PqqD and a nanobody: reading a CDR3 interface one mutation at a time

Target, the peptide chaperone PqqD of pyrroloquinoline quinone biosynthesis, from Actinomycetes (possibly one domain of it): MVSQASVPRLRPGVRLTRDPARGELALLPEGVVVLNDTAAAVLARCDGASTVAEIVARLAAEYDDVCAADVTELLDRLARRRVVALDG
Binder, the starting nanobody (VHH): EVQLVESGGGTVQPGGSLRLSCEVSGTITGLESLGWDRQAPGKQRELVATIYPSGSTTYADSVKGRFAISRDKDKNTVYLEMNNLKPEDTAVYYCDVEDSGGDPFFGLLSWGQGTQVTVSS

Folding the sequences together gives this model.
Amino acid sequence: MVSQASVPRLRPGVRLTRDPARGELALLPEGVVVLNDTAAAVLARCDGASTVAEIVARLAAEYDDVCAADVTELLDRLARRRVVALDG
Amino acid sequence: EVQLVESGGGTVQPGGSLRLSCEVSGTITGLESLGWDRQAPGKQRELVATIYPSGSTTYADSVKGRFAISRDKDKNTVYLEMNNLKPEDTAVYYCDVEDSGGDPFFGLLSWGQGTQVTVSS
């Protein structure tokens, strides 16, 4: 379960890239995930050293309408898809 | 799990035509798009054509006006009509599907094994 204190990082073998035709992608050892702008922005900040709370604060400095619950929910879904790992 | 099987590839002369087919089976819970990619030897994979659930289509500039994507919803089949083929169209062509699974933030992209198209005299 993801919380404000969780520390997300990309799983080993995951790379973020931008495709001209498909937009933001997460390349996994087992497949490809197409990301919207919100998911890409969150994942770009998953460095294994920042808490969810810190990531939310950084996103709020750049975007309107950033909600901690939305970021937490997104990270939980990404963890279920083996895109991120959570350190606690 | 989604399975895609491409067919219809072959060897043709420049100016020729081919029709590719892709049978899509398995469970799709949030269809975002169906399409065709291609990869030529030594080159990166290129998105060629996309069809959306609305029926809207998009094409890479290199194939616009020559290729046409279509879909038979009843048979879960996607087609790529390729006309006025050129040597630079030589590639393995992959049918692809993007399935969001109902997720508003991301979707899973899947491909088949591909079908070879060769344009040479």

Numbering simply runs along each chain as shown, not by an antibody scheme. Each effect on binding here is a computational call, based on how a structure prediction model scores the interface, and the structures are modelled too; nothing is measured.

The site on PqqD has two faces. One is a strand, Val32 to Leu35, with Arg22 on a neighbouring strand. The other is helical: Asp70, Glu73, Leu74, Arg77, Leu78 and Arg81. So the surface is greasy in the middle and charged around it, mostly positively.

In the starting model, the binder's CDR3 does most of the work. Its Asp96 and framework Asp37 form salt bridges with target Arg22, and Asp103 forms one with Arg77. Binder Phe105 and Phe106 cover the helix, with Phe106 also reaching the strand. The backbones of binder Phe105, Gly107 and Leu109 hydrogen-bond to the backbones of target Asn36, Val34 and Val32. Framework Leu47 and Trp111 add contacts at the strand end.

1. The first variant puts valine in place of Leu109. In the parent, Leu109 lies against target Arg22 and Val32 and pairs with Val32 through its backbone. The mutation is predicted to destabilize the complex, so the parent stays. The model gives no placement of Val109 it trusts, so new contacts can't be read; the smaller side chain probably fills less of the space.

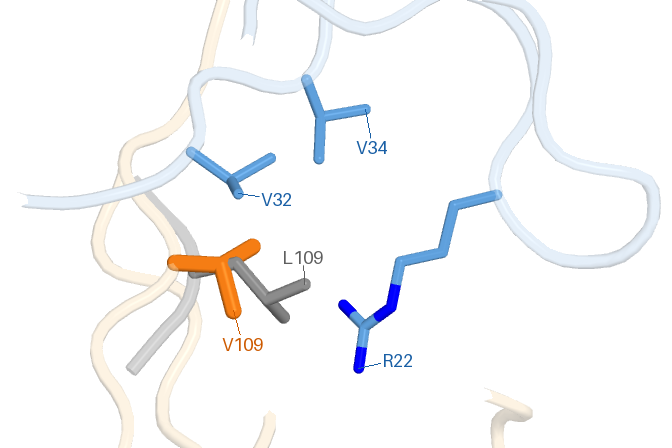
Valine (orange) in place of the binder's Leu109 (gray), with target Arg22, Val32 and Val34 in blue. In every panel, a dashed line is a polar contact in that particular model; some don't hold up in repeat predictions, and the text doesn't count them.

2. This variant carries three mutations: threonine in place of Asp103, tyrosine in place of Phe105 and serine in place of Phe106. The old residues hold the salt bridge to target Arg77, the contacts with Asn36, Thr38 and Leu74, and a broad patch from Val33 to Arg81. Together the changes are predicted to diminish binding, and the parent is kept. None of the three is placed reliably. Serine is far too small to replace a phenylalanine ring, a likely part of the loss, but the mutations can't be separated.

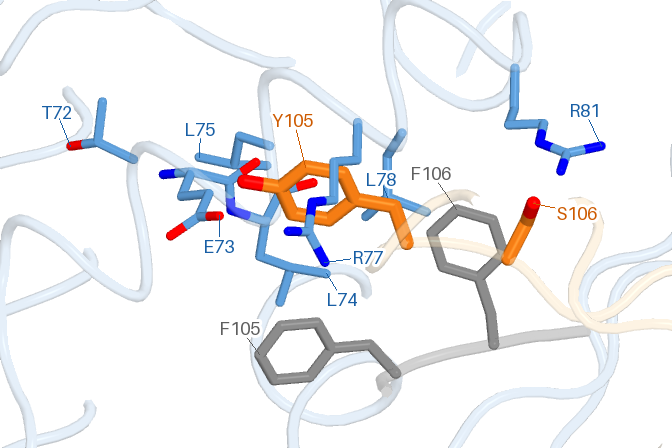
Tyrosine and serine in place of Phe105 and Phe106, laid onto the earlier design's pose, near target Glu73, Leu74, Arg77 and Arg81.

3. Now glutamate replaces Asp103, the residue that touches and salt-bridges target Arg77. Charge is preserved and the side chain grows by one carbon. Even so, the variant is predicted to destabilize the complex and isn't carried forward. Glu103 has no dependable position in the model; perhaps the extra length suits this spot poorly.

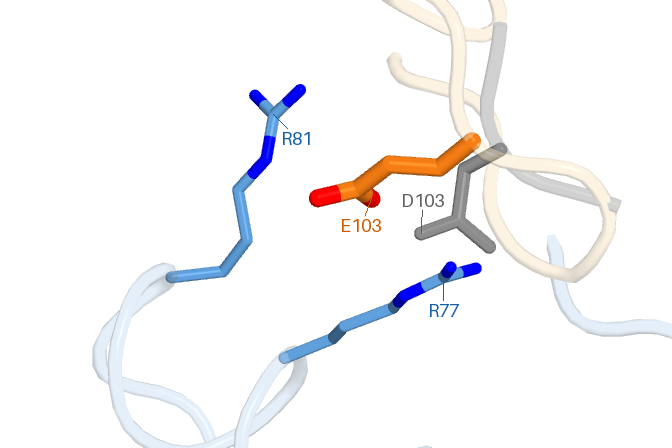
Glutamate in place of Asp103, laid onto the earlier design's pose, with target Arg77 and Arg81.

4. Three mutations again: tyrosine in place of Asp96, glycine in place of Glu98 and leucine in place of Phe106. The parent uses Asp96 for its salt bridge to target Arg22, Glu98 against Val34, and Phe106 across Val33, Leu35, Arg77, Leu78 and Arg81. Binding is predicted to diminish, leaving the parent as it was. The model is unsure of all three new residues. Losing the negative charge facing Arg22 may contribute, though no single mutation can be blamed.

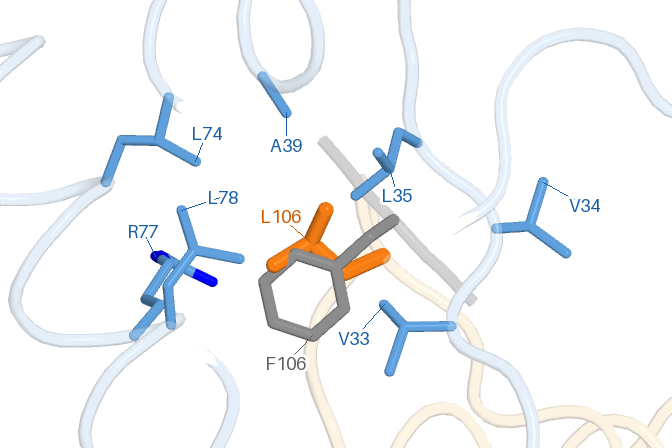
Leucine in place of Phe106, with target Val33, Leu35, Leu74, Arg77 and Leu78 among the residues drawn.

5. Methionine takes the place of Phe105, whose side chain rests on target Asn36, Thr38 and Leu74 while its backbone bonds to that of Asn36. This is predicted to destabilize the complex, and the parent stands. No trustworthy contacts emerge for Met105. It is still hydrophobic, so the likely loss is the flat, rigid aromatic ring.

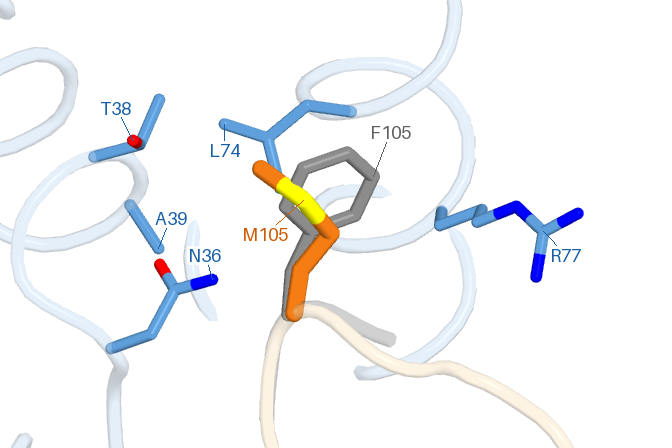
Methionine in place of Phe105, near target Asn36, Thr38, Leu74 and Arg77.

6. Here glutamate replaces Asp96, isoleucine replaces Leu108 and tyrosine replaces Leu109. Asp96 salt-bridges target Arg22, Leu108 makes only slight contact with Val32 and Arg81, and Leu109 covers Arg22 and Val32. The combination is predicted to diminish binding and is dropped. With no reliable placement for any of them, the contacts don't show which mutation is responsible.

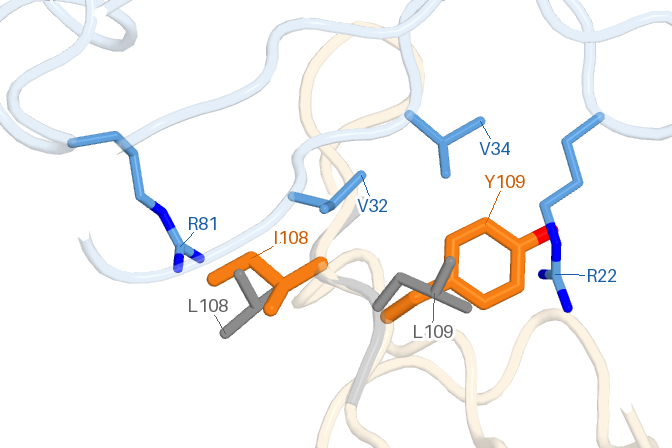
Isoleucine and tyrosine in place of Leu108 and Leu109, laid onto the earlier design's pose, near target Arg22, Val32, Val34 and Arg81.

7. Isoleucine in place of Leu108 is now tried alone, at that same lightly engaged position. It is predicted to stabilize the complex, and Ile108 joins the parent. The new side chain sits properly against target Val33 and Arg81. A branched hydrophobic residue apparently suits this patch better, which suggests the previous variant suffered from its other changes.

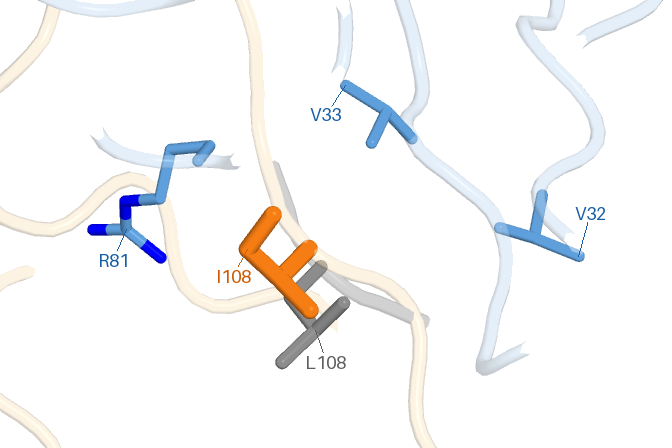
Isoleucine in place of Leu108, with target Val32, Val33 and Arg81.

8. Next, isoleucine replaces Glu98, which leans on target Val34. The mutation is predicted to boost binding, so the parent now holds Ile98 as well as Ile108. The contact is still with Val34, but it is now hydrophobic against hydrophobic, probably a better match than a charged side chain.

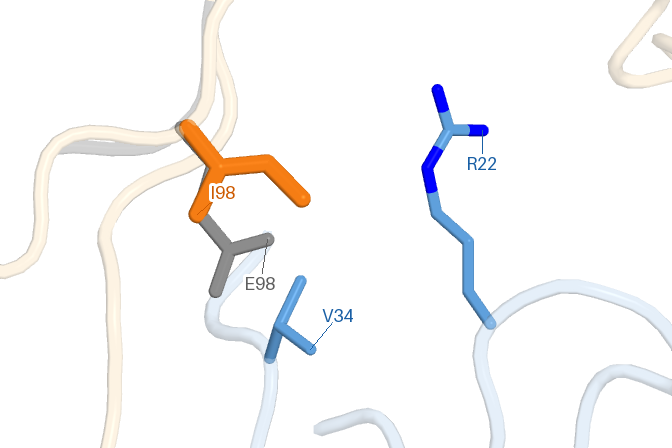
Isoleucine in place of Glu98, with target Arg22 and Val34.

9. This variant swaps leucine for Ile98, isoleucine for Gly107 and isoleucine for Leu109. In the parent, Ile98 touches target Val34, Gly107 bonds to Val34 backbone to backbone, and Leu109 reaches Arg22, Val32 and Val34. The trio is predicted to destabilize the complex strongly; the parent doesn't change. All three lack a credible placement. A bulky side chain where glycine had none is a plausible problem, but this variant can't isolate it.

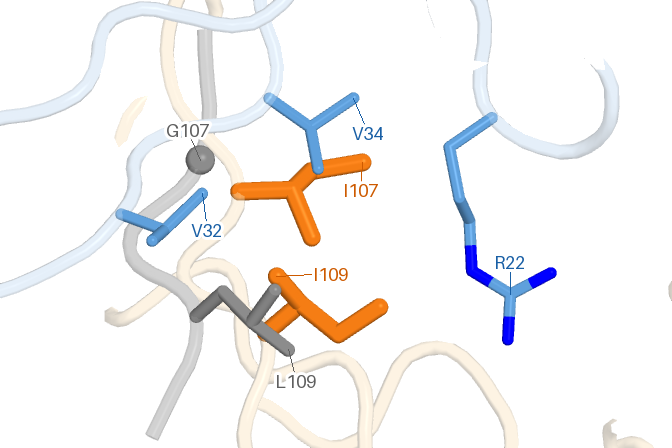
Isoleucine in place of both Gly107 and Leu109, with target Arg22, Val32 and Val34.

10. Leucine stands in for Asp103, the partner of target Arg77. Binding is predicted to diminish, and Asp103 remains. Leu103 still lies against Arg77 but without the salt bridge. A purely hydrophobic side chain likely offers too little to a charged arginine.

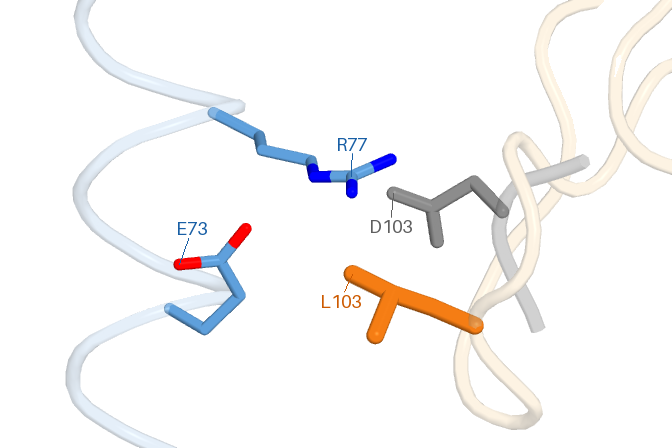
Leucine in place of Asp103, with target Glu73 and Arg77.

11. Valine in place of Leu109 returns, this time in the improved parent, where Leu109 touches target Arg22, Val32 and Val34. The variant is predicted to destabilize the complex by a wide margin, so leucine stays. This time the pose is readable: Val109 keeps its backbone bond and its contact with Val32 but loses Arg22 and Val34, consistent with a side chain that is too short.

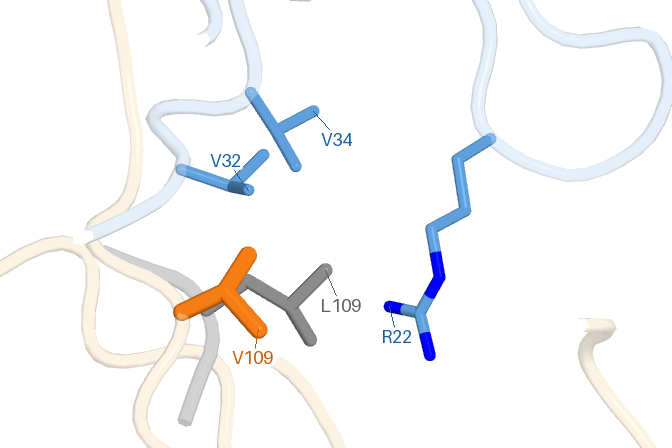
Valine in place of Leu109 in the later parent, with target Arg22, Val32 and Val34.

12. Asparagine goes in for Asp103, giving up the negative charge at almost unchanged size. This is predicted to stabilize the complex, and Asn103 is carried forward. It still touches target Arg77, with no salt bridge. Nearby, Phe105 gains Glu73 but no longer packs against Asn36 and Thr38. The charge seems dispensable here, while a compact polar side chain fits.

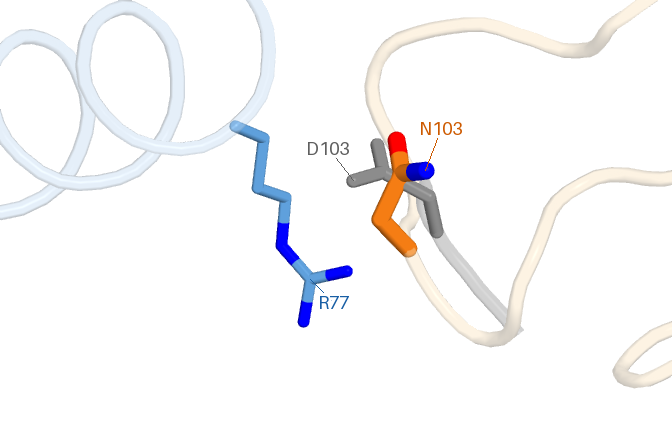
Asparagine in place of Asp103, with target Arg77.

13. Asparagine is also tried in place of Leu109, the residue covering target Arg22, Val32 and Val34. A large drop in binding is predicted, and the parent keeps its leucine. Asn109 isn't placed with confidence. A polar side chain is probably a poor match for the two valines.

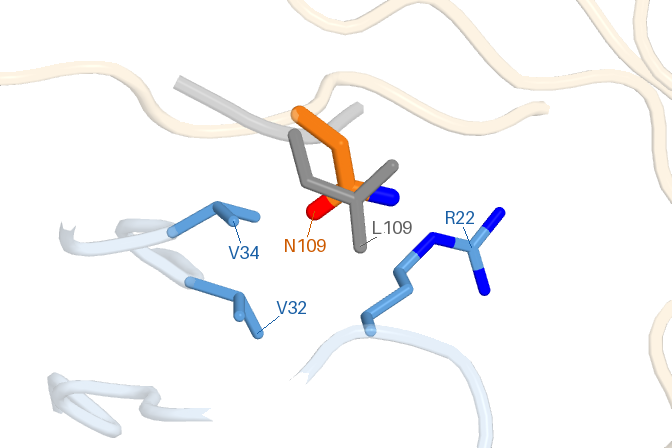
Asparagine in place of Leu109, laid onto the earlier design's pose, with target Arg22, Val32 and Val34.

14. Three mutations arrive together: tyrosine in place of Gly101, lysine in place of Pro104 and tryptophan in place of Phe105. Gly101 scarcely meets target Arg77, Pro104 gives a backbone hydrogen bond to Asn36, and Phe105 contacts Asp70, Glu73 and Leu74. The set is predicted to boost binding, and all three enter the parent. Tyr101 now lies on Arg81, Lys104 keeps the backbone bond and adds a salt bridge with Asp70, and Trp105 spreads over Thr38, Asp70, Glu73, Leu74 and Arg77. More surface and a matched charge probably help, but the shares can't be divided.

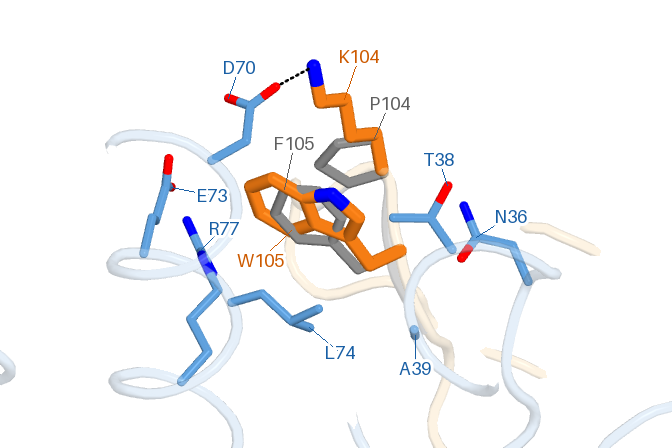
Lysine and tryptophan in place of Pro104 and Phe105, with target Asn36, Asp70, Glu73, Leu74 and Arg77 among the residues drawn.

15. Leucine replaces Gly107, whose backbone pairs with that of target Val34. The complex is predicted to be strongly destabilized, and glycine stays. Leu107 has no dependable pose; there is probably little room for a side chain where the two backbones meet.

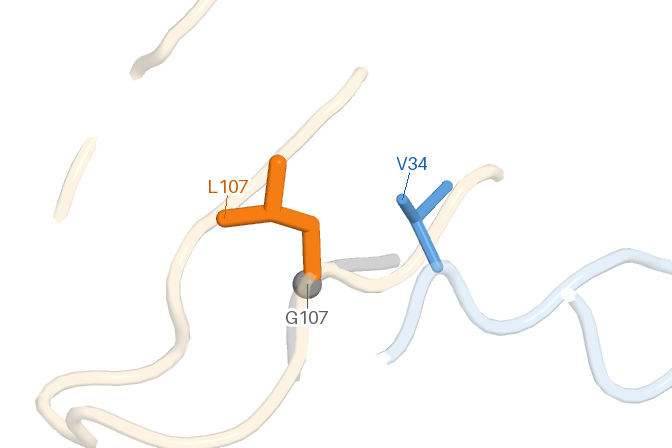
Leucine in place of Gly107, with target Val34.

16. Glycine in place of Asp96 removes the side chain that salt-bridges target Arg22. Binding is predicted to fall sharply, so the parent retains Asp96. The model finds no firm position for Gly96, and the lost negative charge is the likeliest cause.

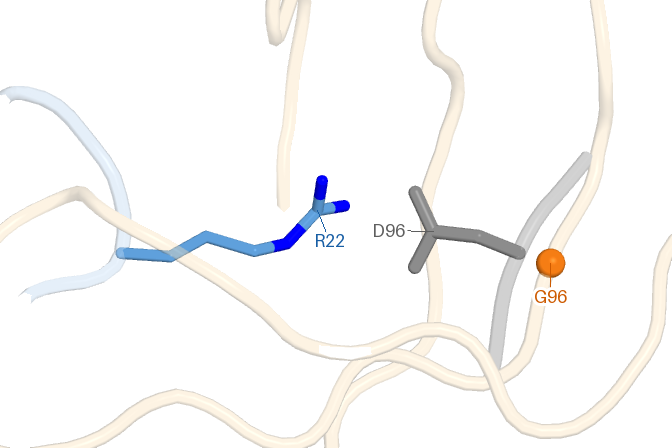
Glycine in place of Asp96, laid onto the earlier design's pose, with target Arg22.

17. Last, tryptophan replaces Phe106, which spans target Val33, Leu35, Leu74, Arg77, Leu78 and Arg81. It is predicted to destabilize the complex, and Phe106 is kept. Trp106 holds most of that patch but loses Leu74, while neighbouring Trp105 loses Arg77. The larger ring system may crowd its neighbour.

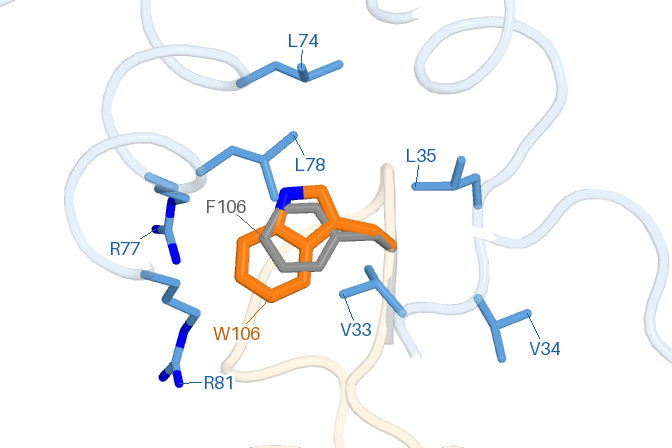
Tryptophan in place of Phe106, with target Val33, Leu35, Leu74, Arg77, Leu78 and Arg81.

The best design is therefore the parent from variant 14, with Ile98, Tyr101, Asn103, Lys104, Trp105 and Ile108, and it is predicted to bind far better than the start: EVQLVESGGGTVQPGGSLRLSCEVSGTITGLESLGWDRQAPGKQRELVATIYPSGSTTYADSVKGRFAISRDKDKNTVYLEMNNLKPEDTAVYYCDVIDSYGNKWFGILSWGQGTQVTVSS

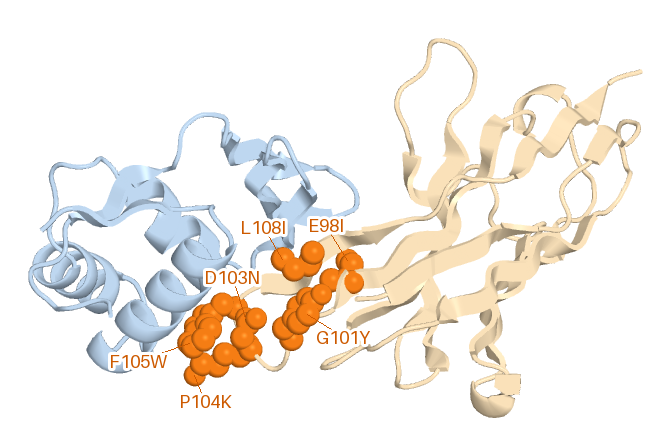
The whole final complex, target pale blue and binder pale orange, with side chains that differ from the start as orange spheres.

What does this target want from a binder? The predictions favor a negative charge facing Arg22, and Asp96 supplies it; glycine there is costly. Against the strand, they favor leucine at 109, where valine and asparagine both fail, and isoleucine at 108. Isoleucine at 98 also helps, although its contact with Val34 is no longer listed in the final model. Position 107 should stay glycine, to leave the backbone pairing undisturbed.

Over the helix, phenylalanine at 106 is favored over tryptophan. Position 105 wants an aromatic ring rather than methionine; tryptophan does well there, though only tested alongside Tyr101 and Lys104. Facing Arg77, position 103 favors asparagine over aspartate, glutamate or leucine, so adding charge next to an arginine isn't automatically a gain. Avoid shortening the hydrophobic anchors, putting polar groups against the valines, or adding bulk where the backbones pair.